The target is a bacterial protein containing an HTH-type FeoC transcriptional regulator domain, and the sequence shown may be just one domain of it. The binder is a 120-residue nanobody (VHH), numbered sequentially along its chain rather than by an antibody scheme.

Target sequence: MILSELRDYLKQQHRLSLLDMANHFDTNADALRGMLSKWVSKGKVKRIDMGASCGTSCCKCDPAMTEIYEWLDNT

Starting nanobody: QVQLQESGGGSVQAGGSLRLSCVASGSISSIDGRDWYRQAPGKQRELVAGISSGGRTFYGDFVKGRFTISRDNAKNTVYLQMDSLKPEDTAVYYCAALVRVGPGPYSLYWGHGTQVTVSS

Folding the sequences together gives this model.
């Protein structure tokens, strides 16, 4: 999996769950989390926690579905 | 301790329009963004639209220019204008607030949801 492909996909979609990205690239969620965390620390991406509402409203809520990442253009 | 209240849902015929409203109260100074999500029975909750604190808007792919998010900061309210509605837009629509408490990740705080039903 190529880092530029992850960036471009997240930029295009603007906001994706970790599960969405893991399924799209057929890649381990932990590996993706590692790459995304670097962009979060640099202020390029927000990490968003969907919280207990997702866990209570979804019968098959994968933990990776509750981690959401948003691409930041100029902030 | 953010509270969100949606309104404006209801039933419309295909091709019709609805405007949803979401009023925020409580600890609103911690809100970094406001979003609309929707969830149809048996499906995962999906992003419809969002507006950042800086005013940048973004939309889910399925919107295709049919919906418009806007805000009134004086009233702590965001709106979702939904035009050209299709039966597949039928879902419970949730307002969400993006909140950051401390150095950790952002959290989404959710409203109660408002039902939108589009009949053919």
């Amino acid at each position: 999996m190529i880092l530029s492909e992850l960036r471009d996909y997240l930029k295009q979609q603007h906001r994706l769950s970790l599960l969405d990205m893991a399924n799209h690239f057929d890649t381990n969620a932990d590996a993706l989390r590692g790459m995304l965390s670097k962009w979060v620390s640099k202020g390029k991406v927000k990490r968003i926690d969907m919280g207990a509402s997702c866990g209570t409203s979804c019968c098959k809520c994968d933990p990776a579905m509750t981690e959401i990442y948003e691409w930041l253009d100029n902030t | 301790q953010v509270q969100l209240q949606e309104s404006g849902g209801g039933s419309v015929q295909a091709g019709g329009s609805l405007r949803l409203s979401c009023v925020a109260s409580g600890s609103i100074s911690s809100i970094d963004g406001r979003d609309w999500y929707r969830q149809a029975p048996g499906k995962q909750r999906e992003l419809v639209a969002g507006i950042s604190s800086g005013g940048r808007t973004f939309y889910g792919d399925f919107v295709k220019g049919r919906f418009t998010i806007s805000r009134d900061n004086a009233k702590n309210t965001v709106y979702l204008q939904m035009d050209s509605l299709k039966p597949e837009d039928t879902a419970v629509y949730y307002c969400a607030a993006l909140v950051r408490v401390g150095p950790g990740p952002y959290s989404l705080y959710w409203g109660h949801g408002t039902q939108v039903t589009v009949s053919s």

The site centres on the target's strand from Val45 to Asp49 and the loop after it, together with strand residues Arg15, Ile68 and Glu70 and the nearby Gln13, His14 and Asp73. All structures and binding changes described here are computational predictions, not experimental observations.

Each step alters the current lead, the best design so far, and is compared with it. Replacements are always in the nanobody, and the residues they contact belong to the target.

Step 1. What do p.Arg56Ser, p.Phe58Val and p.Tyr106Phe do together? In CDR2, Arg56 forms a salt bridge with Asp73, and Phe58 rests against His14 and Arg15. In CDR3, Tyr106 lies against Lys46 and Ile48 while its backbone hydrogen-bonds to those of Arg47 and Asp49.

Result: The variant ranks worse and is dropped. It cannot be placed reliably on the target, so there are no new contacts to read, and no single replacement can be blamed.

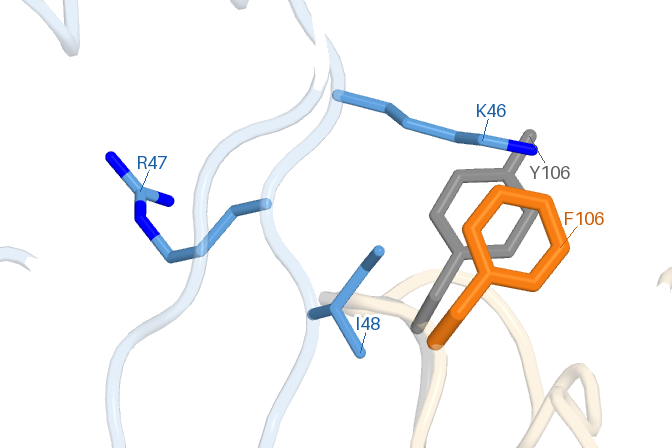
The p.Tyr106Phe replacement beside target Lys46, Arg47 and Ile48, with the old side chain gray, the new one orange and the target's residues blue. These views use one predicted model apiece and draw its polar contacts as dashes; the text follows the consensus of the predictions, so the two can differ.

Step 2. How does the nanobody respond to p.Phe58Asn, p.Tyr106Ile and p.Leu108Ile? Phe58 and Tyr106 have the contacts just described. Leu108, in CDR3, nestles against Ile48 and shares a backbone hydrogen bond with Asp49.

Result: This combination ranks worse, with no dependable binding pose, and is discarded. Losing two aromatic rings may cost too much packing, but the three effects cannot be separated.

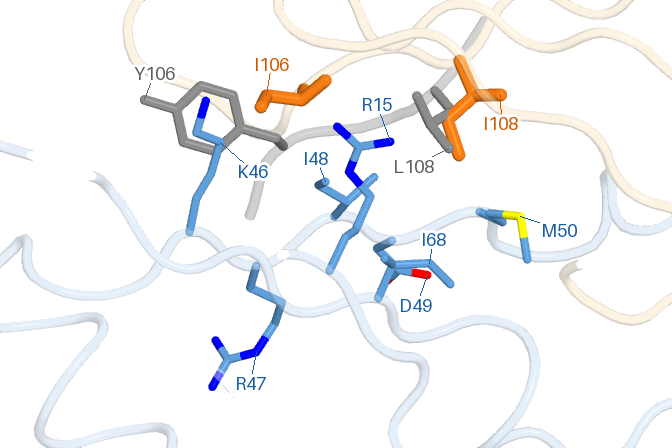
The p.Leu108Ile and p.Tyr106Ile replacements, with target Arg15, Lys46 to Met50 and Ile68.

Step 3. What follows from p.Phe58Tyr, p.Pro105Arg and p.Leu108Gln? Phe58 covers His14 and Arg15, Pro105 in CDR3 leans on Arg47, and Leu108 meets Ile48 and Asp49.

Result: The design ranks worse, so the starting nanobody remains the current lead. Its position on the target is uncertain. An arginine near Arg47 and a polar amide near Ile48 are both plausible liabilities.

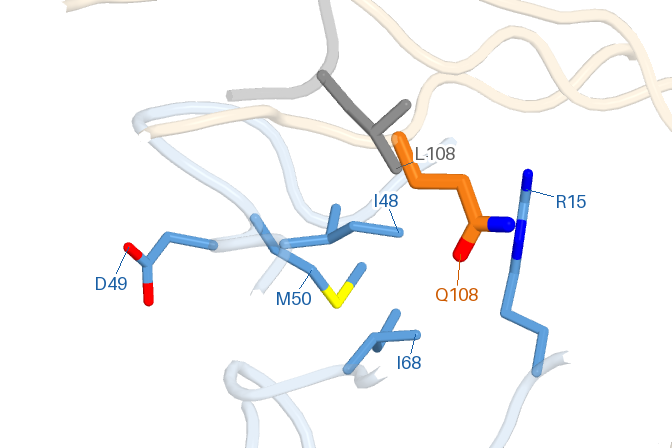
The p.Leu108Gln replacement, with target Arg15, Ile48, Asp49, Met50 and Ile68.

Step 4. What is the effect of p.Leu98Asp? Leu98, in CDR3, makes a hydrophobic contact with Ile48.

Result: The variant ranks far better and becomes the current lead. Asp98 forms salt bridges with both Arg15 and Lys46 and also packs against the lysine. Pairing with two positive side chains probably outweighs both the lost hydrophobic contact and the closeness of the negative Glu70.

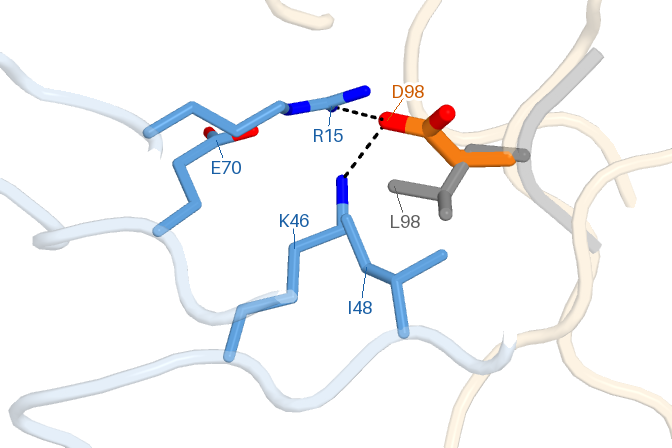
The p.Leu98Asp replacement among target Arg15, Lys46, Ile48 and Glu70.

Step 5. How do p.Ser52Thr, p.Gly54Gln and p.Ser107Arg fare? In CDR2, Ser52 grazes Glu70 and Gly54 has no consistent partner. Ser107, in CDR3, only brushes Ile48 and Asp49.

Result: The trio ranks better, and all three are carried forward. Thr52 now packs against His14, Gln54 finds no lasting contact, and Arg107 still only brushes the same two residues. The nanobody's Phe58 loses a contact with Glu70. The extra packing or a positive charge near Asp49 may help, but neither is tested alone.

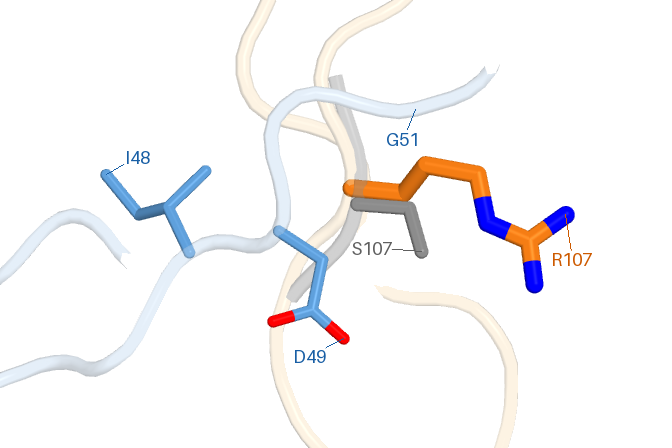
The p.Ser107Arg replacement near target Ile48, Asp49 and Gly51.

Step 6. What happens with p.Gly33Lys? Gly33, in CDR1, makes only faint contact with Lys46.

Result: It ranks far worse and is rejected. Lys33 packs against Glu70 and forms a salt bridge with it, but also brings its positive charge close to Arg15. The nanobody's Leu47 loses contact with Arg15, and its Arg56 with His14. Repulsion and added bulk probably disturb more than the new bridge repays.

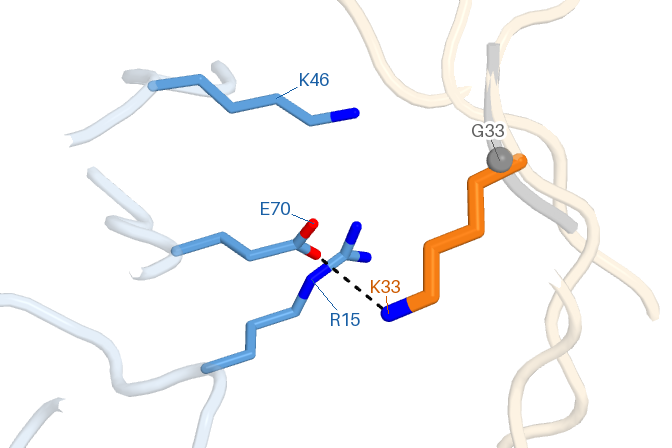
The p.Gly33Lys replacement, with target Arg15, Lys46 and Glu70.

Step 7. Where do p.Gln54Gly, p.Asp98Leu and p.Pro105Leu take the design? Gln54 has no regular partner, Asp98 bridges Arg15 and Lys46, and Pro105 now rests on Arg47 and Asp49.

Result: The ranking is about the same, and the current lead stays. Leu98 returns to Ile48, Leu105 packs against Arg47, and Gly54 makes no steady contact. The nanobody's Gly104 gains a backbone hydrogen bond with Arg47. Given step 4, giving up Asp98 should be costly, so the other replacements may compensate, perhaps through that bond.

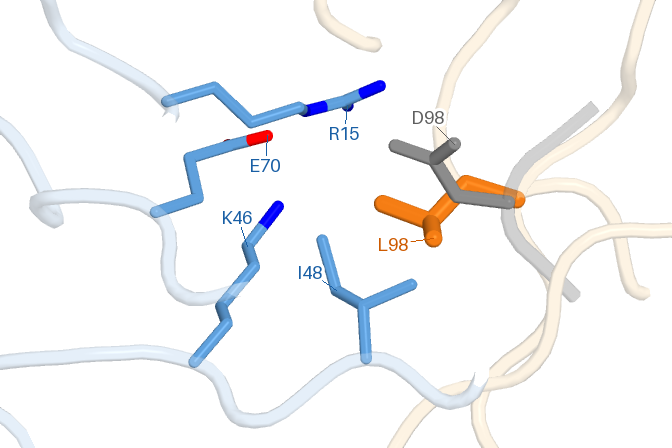
The p.Asp98Leu replacement, with target Arg15, Lys46, Ile48 and Glu70.

Step 8. What does p.Asp98Trp bring? Asp98 pairs with Arg15 and Lys46, close to Glu70.

Result: With tryptophan the design ranks far worse, lacks a trustworthy pose and is set aside. The large neutral ring cannot form the salt bridges and probably crowds a space that accommodates aspartate or leucine.

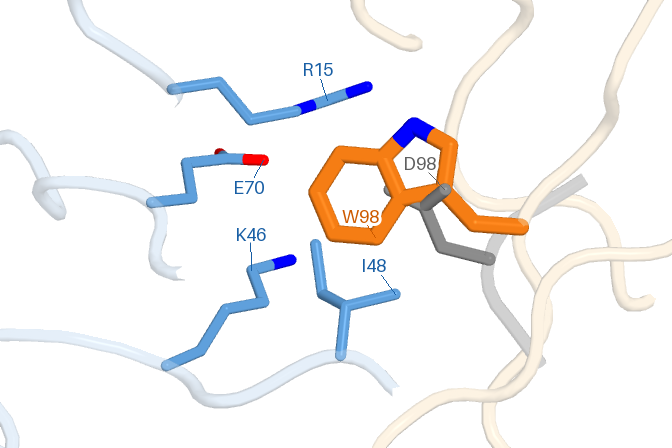
The p.Asp98Trp replacement, with target Arg15, Lys46, Ile48 and Glu70.

Step 9. What comes of p.Pro105Asn? Pro105 lies against Arg47 and Asp49.

Result: This design ranks better and takes over as the current lead. Asn105 itself only skims Val40 and Arg47, but its neighbours gain: Gly104 forms a backbone hydrogen bond with Arg47, and Arg107 a salt bridge with Asp49. Removing proline's rigid ring probably lets CDR3 settle along the target strand. The same Gly104 bond appears with leucine in step 7, which supports that reading.

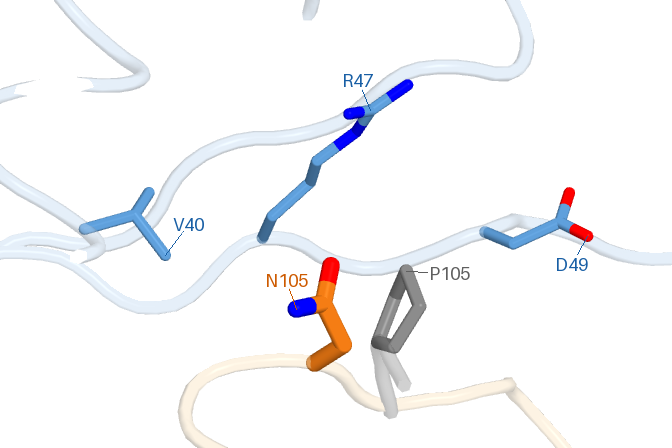
The p.Pro105Asn replacement near target Val40, Arg47 and Asp49.

Step 10. How does p.Tyr106Gly compare? Tyr106 sets its ring against Lys46 and Ile48 and makes backbone bonds with Arg47 and Asp49.

Result: Glycine ranks worse and is not kept. The backbone bonds survive, but the ring's packing is gone. The nanobody's Asp98 gains contact with Ile48, while its Tyr37 loses a hydrogen bond to Arg15. Backbone pairing appears to work best with a side chain covering the strand.

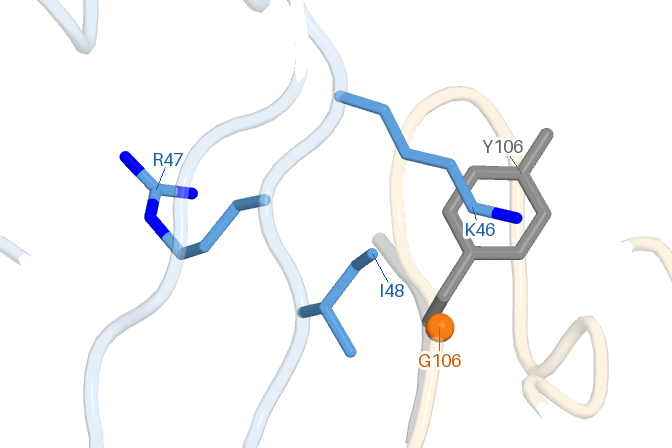
The p.Tyr106Gly replacement beside target Lys46, Arg47 and Ile48.

Step 11. What changes with p.Phe58Leu? Phe58 spans His14 and Arg15.

Result: The replacement ranks worse and is dropped. Leu58 reaches His14 but no longer Arg15, and a new contact between the nanobody's Asn105 and Arg47 does not make up the difference. A flat aromatic face probably suits arginine's charged group better than a smaller, branched side chain.

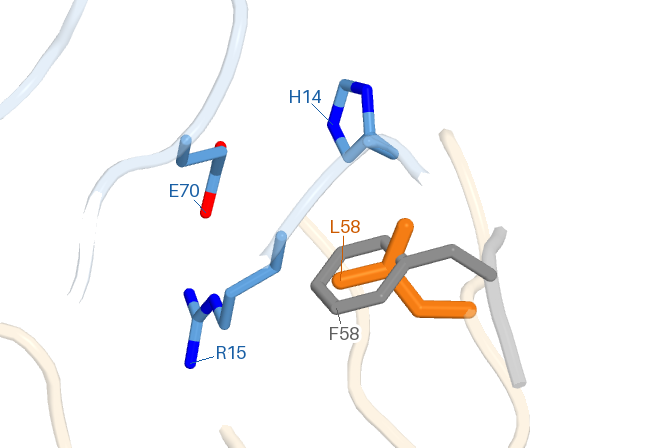
The p.Phe58Leu replacement, with target His14, Arg15 and Glu70.

Step 12. What does p.Leu108Gln do on its own? Leu108 now packs against both Ile48 and Met50 and keeps its backbone bond with Asp49.

Result: The variant ranks far worse, leaving the current lead in place. Gln108 retains those contacts, but three nanobody framework residues lose theirs: Tyr37 with Met50, Gln44 with Met65, and Leu47 with Arg15. A polar amide is probably costly to bury on this hydrophobic patch and may shift the wider interface. It could also have contributed to the outcome of step 3.

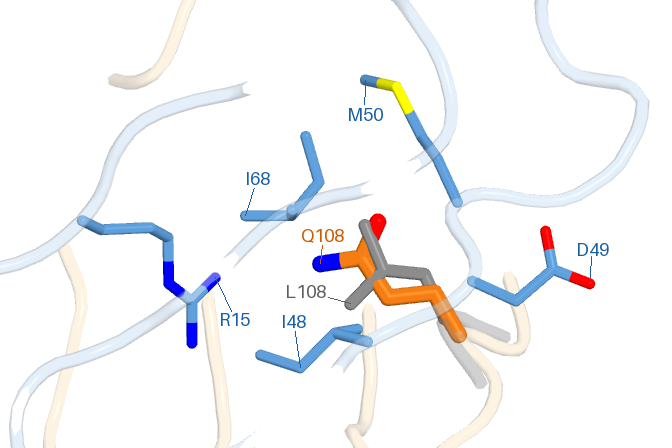
The p.Leu108Gln replacement, with target Arg15, Ile48, Asp49, Met50 and Ile68.

Step 13. What is the combined effect of p.Thr52Met, p.Gly104Glu and p.Arg107Lys? In the current lead, Thr52 lightly touches His14 and Glu70, Gly104 bonds to the backbone of Arg47, and Arg107 pairs with Asp49.

Result: Together they rank worse, and none is retained. Met52 only grazes Arg15, Lys46 and Glu70. Glu104 trades the backbone bond for packing on Val40, and Lys107 trades the salt bridge for packing on Gly51. Elsewhere, the nanobody's Gln39 gains contact with Gly55, its Arg56 leaves His14 and bridges to Glu70, and its Tyr37 loses Met50. A looser hold on the strand is a plausible cause, though no replacement is isolated.

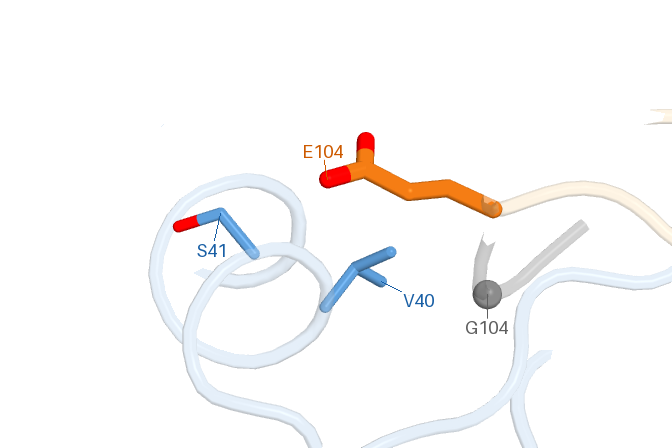
The p.Gly104Glu replacement near target Val40 and Ser41.

Step 14. How does the design respond to p.Asp98Leu, p.Asn105Lys and p.Arg107Ser? Asp98 bridges Arg15 and Lys46, Asn105 skims Val40 and Arg47, and Arg107 bridges Asp49.

Result: This set ranks worse and is discarded. Leu98 packs against Ile48, Lys105 has no stable partner, and Ser107 hydrogen-bonds to the backbone of Asp49. The nanobody's Asp61 gains a hydrogen bond to Gln13, but its Gly104 and Tyr106 lose their backbone bonds with Arg47, and its Tyr37 loses Met50. Unlike step 7, salt bridges and strand pairing disappear together, which may explain the different outcome.

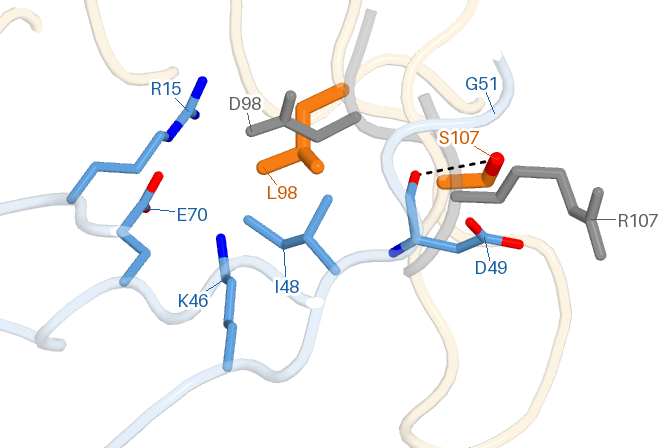
The p.Asp98Leu and p.Arg107Ser replacements, with target Arg15, Lys46, Ile48, Asp49, Gly51 and Glu70.

Step 15. What does p.Tyr106Phe do alone? Tyr106 covers Lys46 and Ile48 and pairs through its backbone with Arg47 and Asp49.

Result: The two designs rank about level, and tyrosine stays. Phe106 makes all the same contacts, suggesting that the ring matters and the hydroxyl adds little.

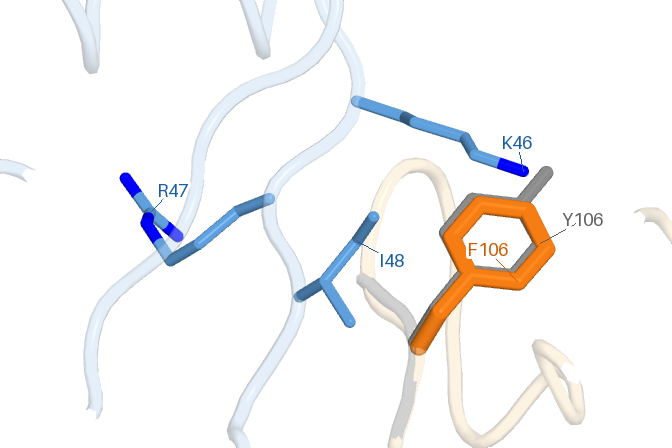
The p.Tyr106Phe replacement beside target Lys46, Arg47 and Ile48.

Step 16. What follows from p.Arg56Glu? Arg56 packs against His14 and Asp73, with a hydrogen bond to the first and a salt bridge to the second.

Result: The ranking hardly moves, so arginine is kept. Glu56 loses these interactions and sits near the like-charged Asp73. The contacts do not explain this tolerance, though Asp73 lies near the end of the target chain and may be mobile. Steps 11, 15 and 16 together make p.Phe58Val the main suspect in step 1, although that step uses a different background.

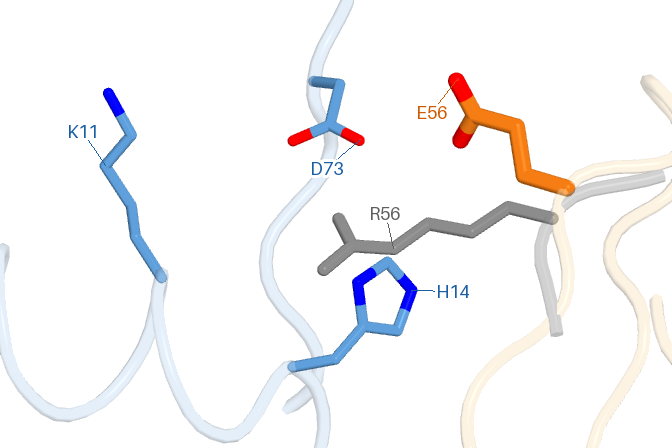
The p.Arg56Glu replacement, with target Lys11, His14 and Asp73.

Step 17. What happens with p.Leu108Phe? Leu108 sits against Ile48 and Met50 and bonds to the backbone of Asp49.

Result: Phenylalanine ranks worse and is not adopted. It keeps the same contacts, and the nanobody's Asp98 gains one with Ile48, but the neighbouring Arg107 loses its salt bridge with Asp49. The larger ring probably nudges the loop out of place, so shape seems to matter here as well as hydrophobicity.

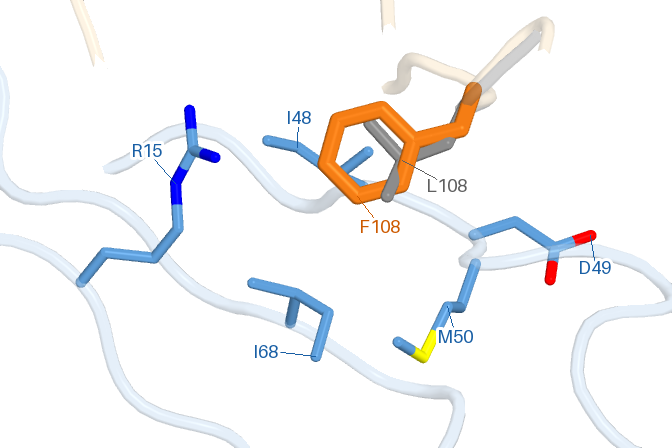
The p.Leu108Phe replacement, with target Arg15, Ile48, Asp49, Met50 and Ile68.

The best design overall comes from step 9 and carries p.Ser52Thr, p.Gly54Gln, p.Leu98Asp, p.Pro105Asn and p.Ser107Arg. It ranks far better than the starting nanobody, and its interface is predicted with confidence.

Final nanobody: QVQLQESGGGSVQAGGSLRLSCVASGSISSIDGRDWYRQAPGKQRELVAGITSQGRTFYGDFVKGRFTISRDNAKNTVYLQMDSLKPEDTAVYYCAADVRVGPGNYRLYWGHGTQVTVSS

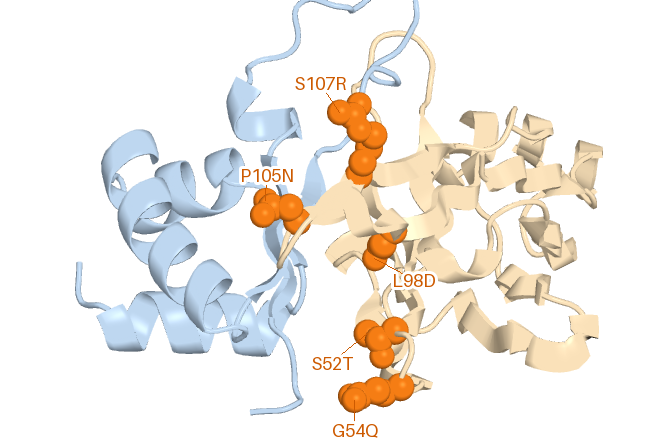
The whole final complex, with the target pale blue, the nanobody pale orange and the side chains that differ from the start as orange spheres.

The predictions favor a binder that presents acidic side chains to the target's Arg15 and Lys46. The nanobody's Asp98 reaches both, supported by Asp35 at Arg15 and Asp32 at Lys46. Leucine at 98 holds level only in one combination with other replacements. Tryptophan at 98 and lysine at 33 are to be avoided.

They also favor a CDR3 that pairs with the target strand through the backbones of Gly104, Tyr106 and Leu108. Position 105 does better with asparagine than proline, apparently by letting Gly104 reach Arg47 and Arg107 reach Asp49. Position 106 needs a ring, either tyrosine or phenylalanine, over the target's Lys46 and Ile48. Position 108 prefers leucine against the target's Ile48 and Met50, with phenylalanine ranking worse and glutamine far worse.

Around this core, the predictions favor keeping the nanobody's Phe58 over His14 and Arg15, while position 56 accepts either charge. Framework residues Tyr37, Gln44, Arg45, Leu47 and Trp110 also meet the target but are never varied. Avoid replacements that add one attractive contact while unsettling those around Arg15 or along the strand.